The target was the RNA polymerase III subunit RPC82-related helix-turn-helix domain-containing protein from Candidatus Marsarchaeota.

Target sequence: MNARTLLEDLFPSKCALRIVAHLLERGELNVSELVRLTGMPHKSVVKNASWLKRLGIIKEKRFGRIRVYEIVRSDPIVTALYKLNRELDFKRTTGELLLVVRDGSR

Starting minibinder sequence: SELERVKREVVSLVSKAAERYPSLKRSARRYFGSGYGPEELKEFVKSIRAIRKSDDEEVRRKARKAGLLLLAHVILRAQQ

Backbone model:
């Protein structure tokens, strides 16, 4: 069983996976940016972000009425997913994420 | 070590959820007892996915967390 299959099997939803993928690349994003980038319905994004926050994978910050979500970089789940992203070309899996250690320019 | 800490947390979450789902506890013990065998991993993953459909929200939450920590453990351990 490879890590890509495990990722798909163990994440509870496609929306949660896409949220994490974009936050791994950008560090933090507001709800509107997550809706645009994930291509998922607003209700799904809010629901899954709340779930990820309860698990400690992301945290919520507020700037007035704007909610911003930030990846919790010290969390062991986040650390592992970051390593996976670098090794497995996460972009092909989600269509969105590319953390480029493997771009060949080095 | 980070691997042992993640393993302990997975076991803890499974134990709390498994009081009503003995197959989950059994599959976790087999996986960690087999030296992380691929067949045992497959059964463990299947068990976690099954109880994510539980009617108990706390069981569902623990199963989801255990699953993501299991994923982290596999990645960190296999990290070659």
């Amino acid at each position: 069983m490879n890590a890509r299959t495990l990722l798909e099997d163990l994440f509870p939803s496609k929306c949660a996976l896409r949220i994490v993928a974009h936050l791994l690349e950008r560090g933090e994003l507001n709800v509107s940016e997550l809706v645009r980038l994930t291509g998922m319905p607003h209700k799904s994004v809010v629901k899954n972000a709340s779930w990820l926050k309860r698990l400690g994978i992301i945290k919520e910050k507020r700037f007035g009425r704007i909610r911003v979500y930030e990846i919790v970089r010290s969390d062991p789940i986040v650390t592992a997913l970051y390593k996976l992203n670098r090794e497995l070309d996460f972009k092909r899996t989600t269509g969105e994420l590319l953390l480029v250690v493997r771009d060949g320019s080095r | 070590s980070e691997l042992e800490r993640v393993k302990r947390e997975v076991v803890s979450l499974v134990s709390k959820a498994a009081e009503r789902y003995p197959s989950l506890k059994r599959s976790a013990r087999r996986y960690f007892g087999s030296g992380y065998g691929p067949e045992e991993l497959k059964e463990f993953v299947k068990s976690i996915r099954a109880i994510r459909k539980s009617d108990d929200e706390e069981v569902r939450r623990k199963a989801r967390k255990a699953g993501l920590l299991l994923l982290a453990h596999v990645i960190l351990r296999a990290q070659q």

All structures and effects on binding were computed predictions, not measurements.

Round 1 introduced R52M into the binder's third helix, where Arg52 hydrogen-bonded to the backbone of target Asp9 and Leu10. The mutation was predicted to be deleterious, and the starting design remained the incumbent, the best design so far. The variant could not be placed reliably on the target. Methionine has no side-chain hydrogen-bond donor, so the binder probably lost a polar anchor.

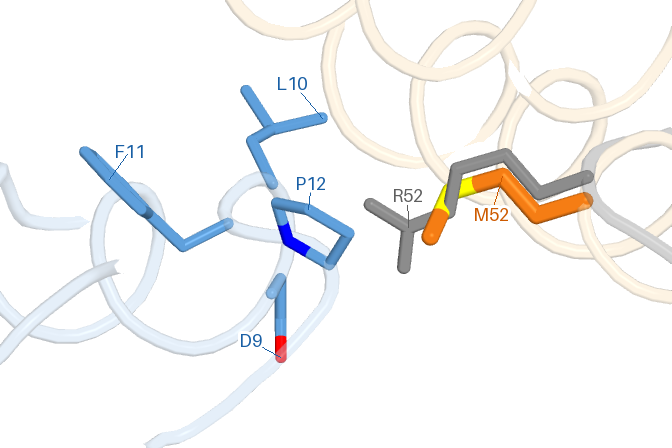
R52M laid onto the earlier design's pose, with the old side chain in gray, the new one in orange, and target Asp9, Leu10, Phe11 and Pro12 in blue. Each close-up shows one of several predicted models, with close polar atoms joined by dashes; the text follows the consensus of the predictions, so the two can differ.

In round 2, Q80N shortened the binder's C-terminal residue, Gln80, which had no persistent contact with the target. The variant came out behind the incumbent in the prediction. Asn80 formed no lasting interaction either, so the contacts did not explain the decline.

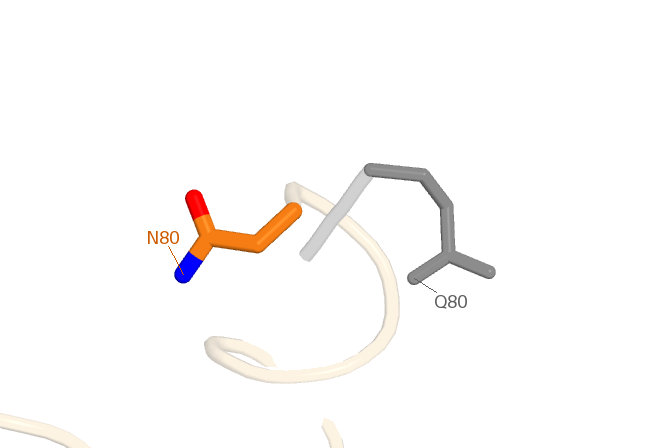
Q80N, with no target residue close enough to be drawn.

Round 3 tested L68F in the binder's fourth helix, where Leu68 lay against target Phe11 and Ile77. Predicted affinity fell sharply, and the mutation was discarded. No dependable bound arrangement emerged. Although phenylalanine kept the position hydrophobic, its broad, rigid ring may have been the wrong shape for the space that leucine occupied.

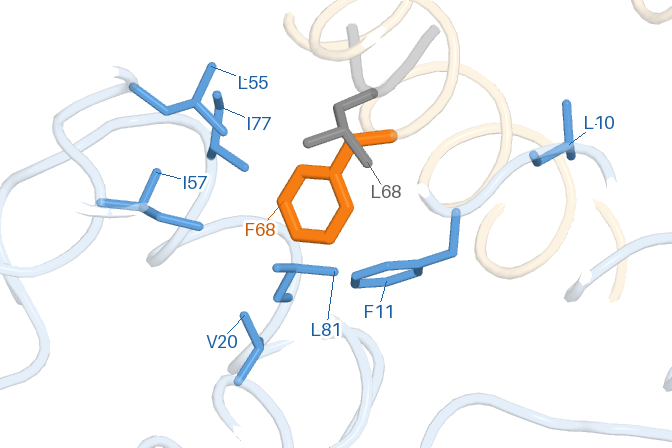
L68F among target residues including Phe11, Leu55, Ile57 and Ile77.

Round 4 made the same substitution two residues along, L70F, at a binder leucine that contacted target Leu10. This was predicted to be severely damaging, leaving the incumbent in place. The variant's position on the target was uncertain, so no contacts could be assigned to Phe70. The larger ring plausibly crowded target Leu10 or the binder's own helices.

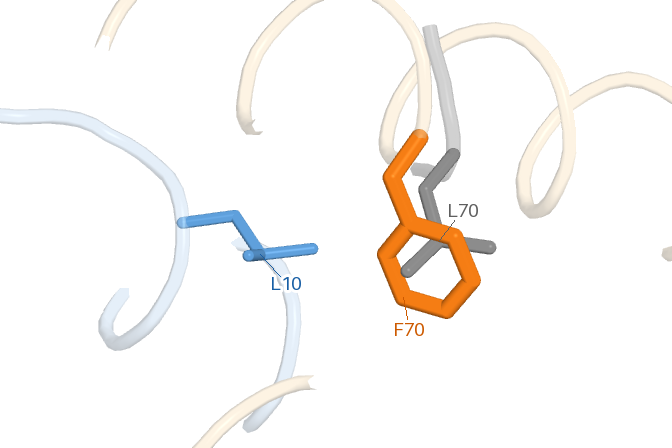
L70F superimposed on the earlier design's pose, beside target Leu10.

The mutation in round 5 was A72I, at a fourth-helix alanine whose methyl group met target Ile77. The variant came out far behind in the prediction and was dropped. Modelling gave no trustworthy complex. A likely explanation was that the helix passed close to the target here, and a bulkier side chain kept it from seating properly.

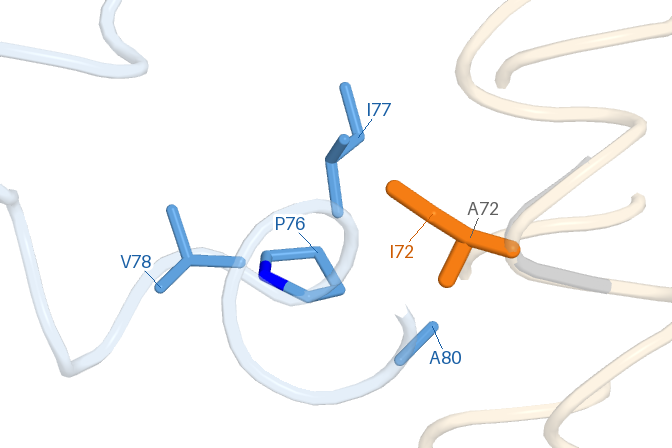
A72I laid onto the earlier design's pose, near target Pro76, Ile77, Val78 and Ala80.

Round 6 returned to binder Leu68, the partner of target Phe11 and Ile77, with L68M. The mutation was predicted to diminish binding and was not retained. Met68 preserved both contacts and also reached target Ile57, so touching more of the target did not ensure a better fit. Its flexible chain was perhaps easier to accommodate than a phenylalanine ring, but neither replacement reproduced the compact, branched shape of leucine.

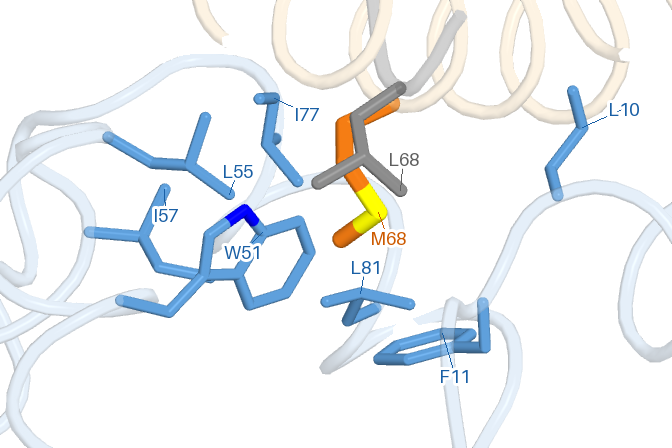
L68M with surrounding target residues, including Phe11, Ile57 and Ile77.

In round 7, K42R exchanged one positive side chain for another in the third helix, where binder Lys42 rested on target Met1. The change was predicted to be neutral, and the incumbent kept its lysine. Arg42 held no stable target contact, while binder Glu2 gained one with target Pro76. The contact between position 42 and Met1 therefore seemed either minor or easily offset.

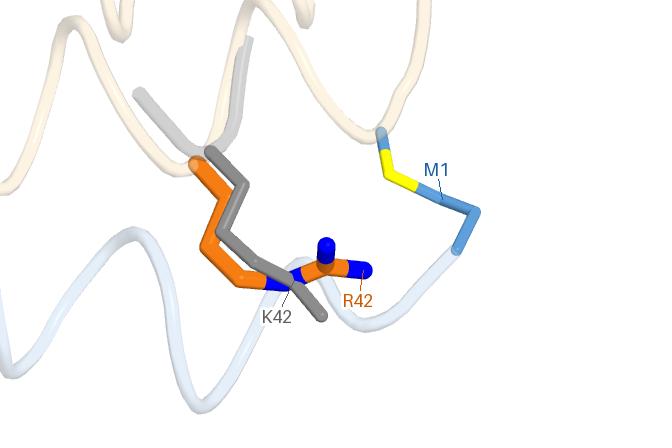
K42R next to target Met1.

Round 8 examined R64S in the fourth helix, where the long side chain of binder Arg64 lay against target Trp51. Predicted affinity rose, and the R64S variant became the incumbent. Ser64 still contacted Trp51, so no new partner accounted for the gain. The small, uncharged residue may have fitted this surface without the cost of immobilizing and partly burying an arginine.

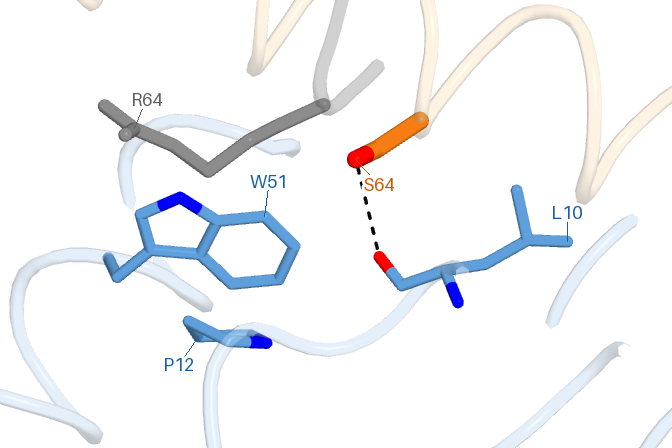
R64S with target Leu10, Pro12 and Trp51.

Round 9 added G67I to this background, at a fourth-helix glycine that only grazed target Leu10. The mutation was predicted to be strongly deleterious and was set aside. No reliable binding geometry was obtained. Glycine's lack of a side chain probably allowed a close approach, either to Leu10 or within the binder, that isoleucine obstructed.

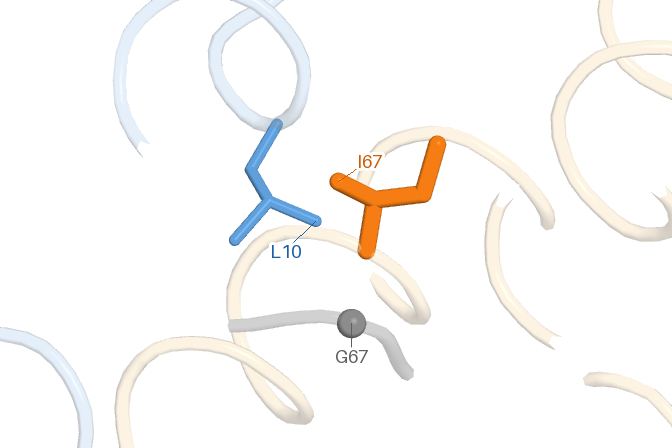
G67I beside target Leu10.

Round 10 applied K65R to the fourth helix. Binder Lys65 donated a hydrogen bond to the backbone of target Leu55 and leaned on both Leu55 and Ile77. The mutation was predicted to boost binding greatly, and it joined R64S in the incumbent. Arg65 retained the hydrogen bond and the Ile77 contact and added a salt bridge to target Asp75. Packing against Leu55 passed to binder Ser64, which left target Trp51. The gain most likely came from arginine's longer reach and multiple hydrogen-bond donors, which let it engage a backbone carbonyl and a carboxylate at once.

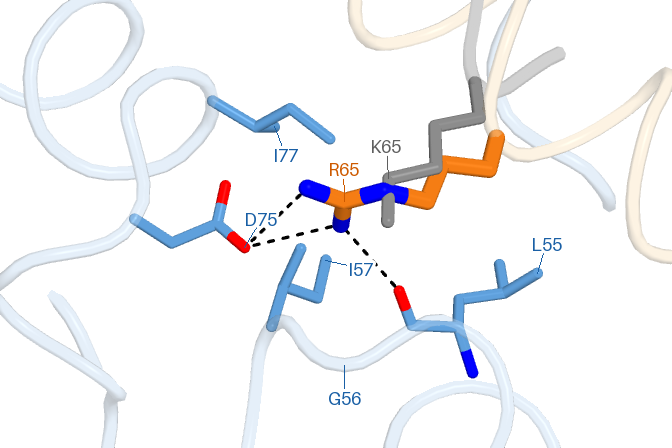
K65R with target Leu55, Gly56, Ile57, Asp75 and Ile77.

In round 11, A17L enlarged a residue of the binder's first helix that had no consistent contact with the target. The variant came out ahead in the prediction, and A17L was carried forward with R64S and K65R. Leu17 likewise had no regular target partner. Elsewhere, binder Gln79 gained a contact with target Glu87, and binder Arg52 lost its packing against target Leu10. The benefit was presumably indirect, perhaps through firmer packing within the binder, but the contacts did not establish a cause.

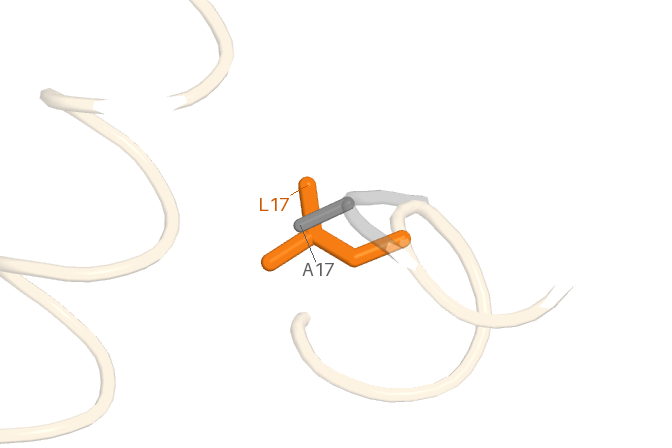
A17L, with no target residue near enough to appear.

Round 12 revisited binder Ala72 with A72M. In the incumbent, this alanine lightly brushed target Pro76, Ile77 and Ala80. A large fall in predicted affinity followed, and alanine was kept. Met72 reached target Ala80 and Leu81, while binder Arg61 and Ser64 picked up target Leu55 and Trp51, respectively. However, binder Val6 lost target Pro76, binder Glu57 lost Trp51, and binder Arg49 lost its hydrogen bond to the backbone of target Asp9. Together with A72I, this suggested that extra bulk here, whether branched or flexible, displaced the binder.

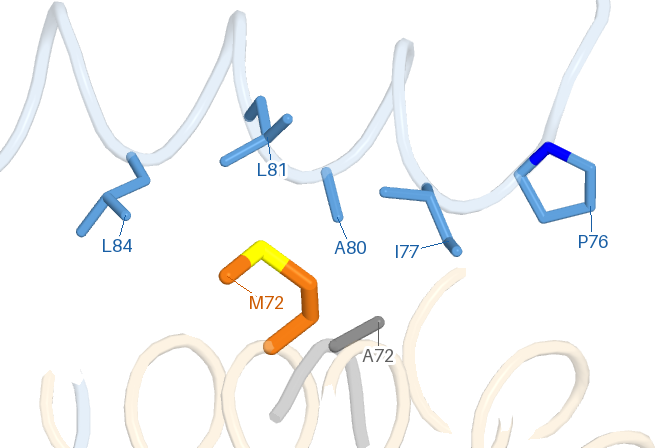
A72M facing target Pro76, Ile77, Ala80, Leu81 and Leu84.

Round 13 tested Q79N at the end of the fourth helix, where binder Gln79 lay along target Lys83 and Glu87. The mutation was predicted to be tolerated, with essentially no change, and the incumbent stood. The shorter Asn79 made only glancing contact with the same residues, which implied that close packing at this edge contributed little.

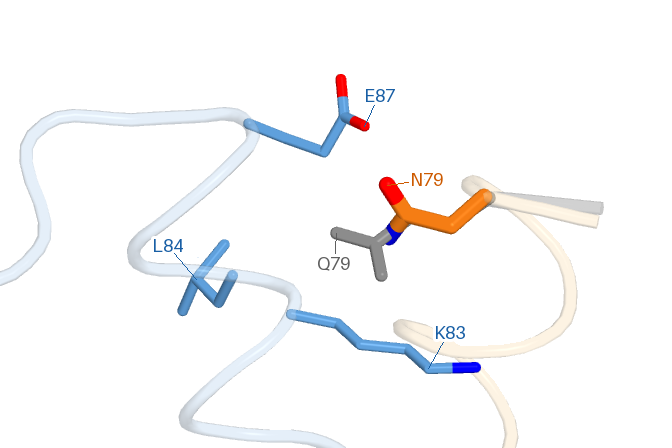
Q79N near target Lys83, Leu84 and Glu87.

In round 14, I48A trimmed a third-helix isoleucine that had only marginal contact with target Leu10. The prediction put this variant far behind the incumbent, and it was rejected. Ala48 had no persistent target contact. Binder Arg49 and Arg52 lost their hydrogen bonds to the backbone of target Asp9 and Leu10, respectively, and binder Glu57 left target Trp51. In exchange, Arg52 bonded to the backbone of target Phe11, and binder Glu2 and Val45 met target Pro76 and Leu6, respectively. Ile48 probably served as a structural support that held the two arginines in register.

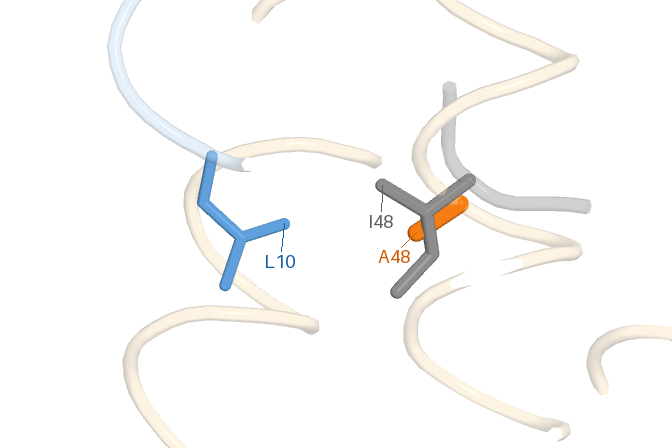
I48A alongside target Leu10.

Round 15 introduced I75F in the fourth helix, where binder Ile75 sat against target Ala80 and Leu84. Predicted affinity fell, so the isoleucine stayed. Phe75 kept Leu84 but exchanged Ala80 for target Ala3, and binder Gln79 lost its contact with target Glu87. The ring apparently did not fit where the aliphatic side chain had, and may have shifted the end of the helix.

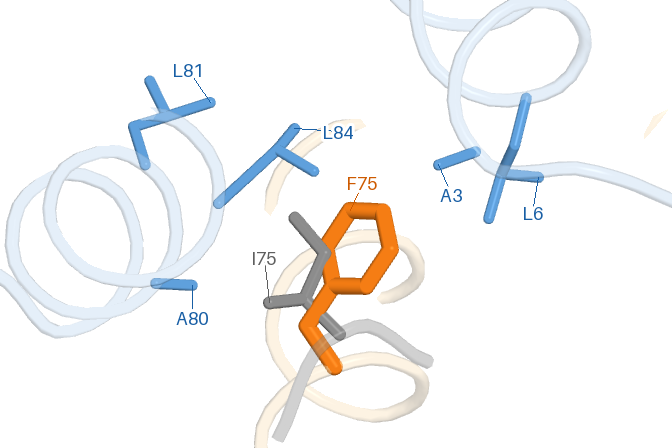
I75F among target Ala3, Leu6, Ala80, Leu81 and Leu84.

Round 16 placed a charge in the third helix with V45R, at a binder valine that contacted target Asp9 and Leu10. The mutation was predicted to be damaging and was not adopted. Arg45 formed a salt bridge with Asp9 but gave up the valine's packing. Binder Arg49 lost its hydrogen bond to the Asp9 backbone, and binder Glu57 and Arg60 both left target Trp51. New contacts from binder Glu2 to target Pro76 and from binder Leu68 to target Leu10 did not compensate. The added arginine may have competed with Arg49 for a residue that was already engaged.

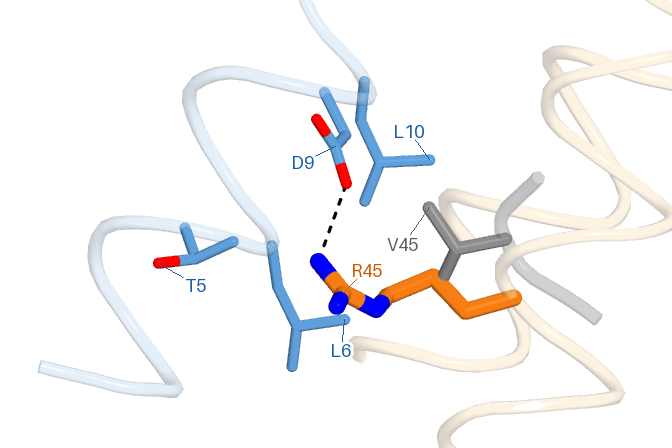
V45R with target Thr5, Leu6, Asp9 and Leu10.

The best design overall was the incumbent established in round 11, carrying A17L, R64S and K65R. It came out far ahead of the starting design in the prediction, and its interface was modelled with confidence.

Final sequence: SELERVKREVVSLVSKLAERYPSLKRSARRYFGSGYGPEELKEFVKSIRAIRKSDDEEVRRKASRAGLLLLAHVILRAQQ

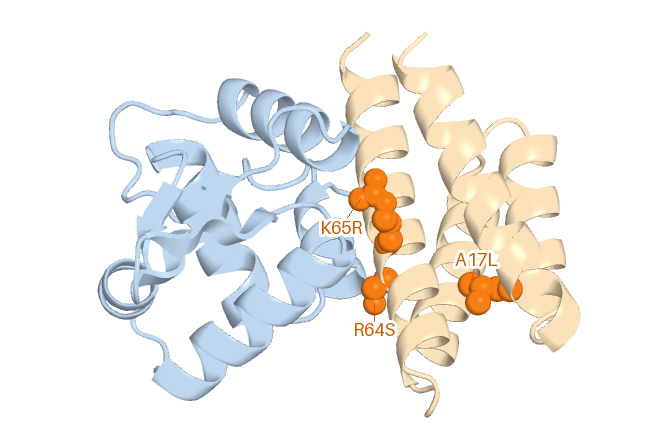
The whole final complex, with the target in pale blue, the binder in pale orange, and the side chains changed by A17L, R64S and K65R as orange spheres.

Overall, the predictions favored a binder whose fourth helix presented aliphatic side chains to the target's hydrophobic surface. Binder Leu68, Leu69, Leu71, Val74, Ile75 and Leu76 together covered target Leu6, Leu7, Phe11, Ile77, Ala80 and Leu84, while Val45 from the third helix covered target Leu10. Of these binder positions, only 45, 68 and 75 were varied, and each preferred its original branched residue. Around this patch, the favored anchors were arginines that bonded to the target backbone: binder Arg49 at Asp9, Arg52 at Asp9 and Leu10, and Arg65 at Leu55, with an added salt bridge to target Asp75. Serine was preferred to arginine at binder position 64, and Leu17 and Ile48 were preferred to alanine, probably as internal supports.

The predictions disfavored phenylalanine at binder positions 68, 70 and 75, methionine at 52 and 68, arginine at 45 and, for unclear reasons, asparagine at 80. They also favored keeping binder Gly67 and Ala72 small, since light contact at these positions appeared to leave little room to fill.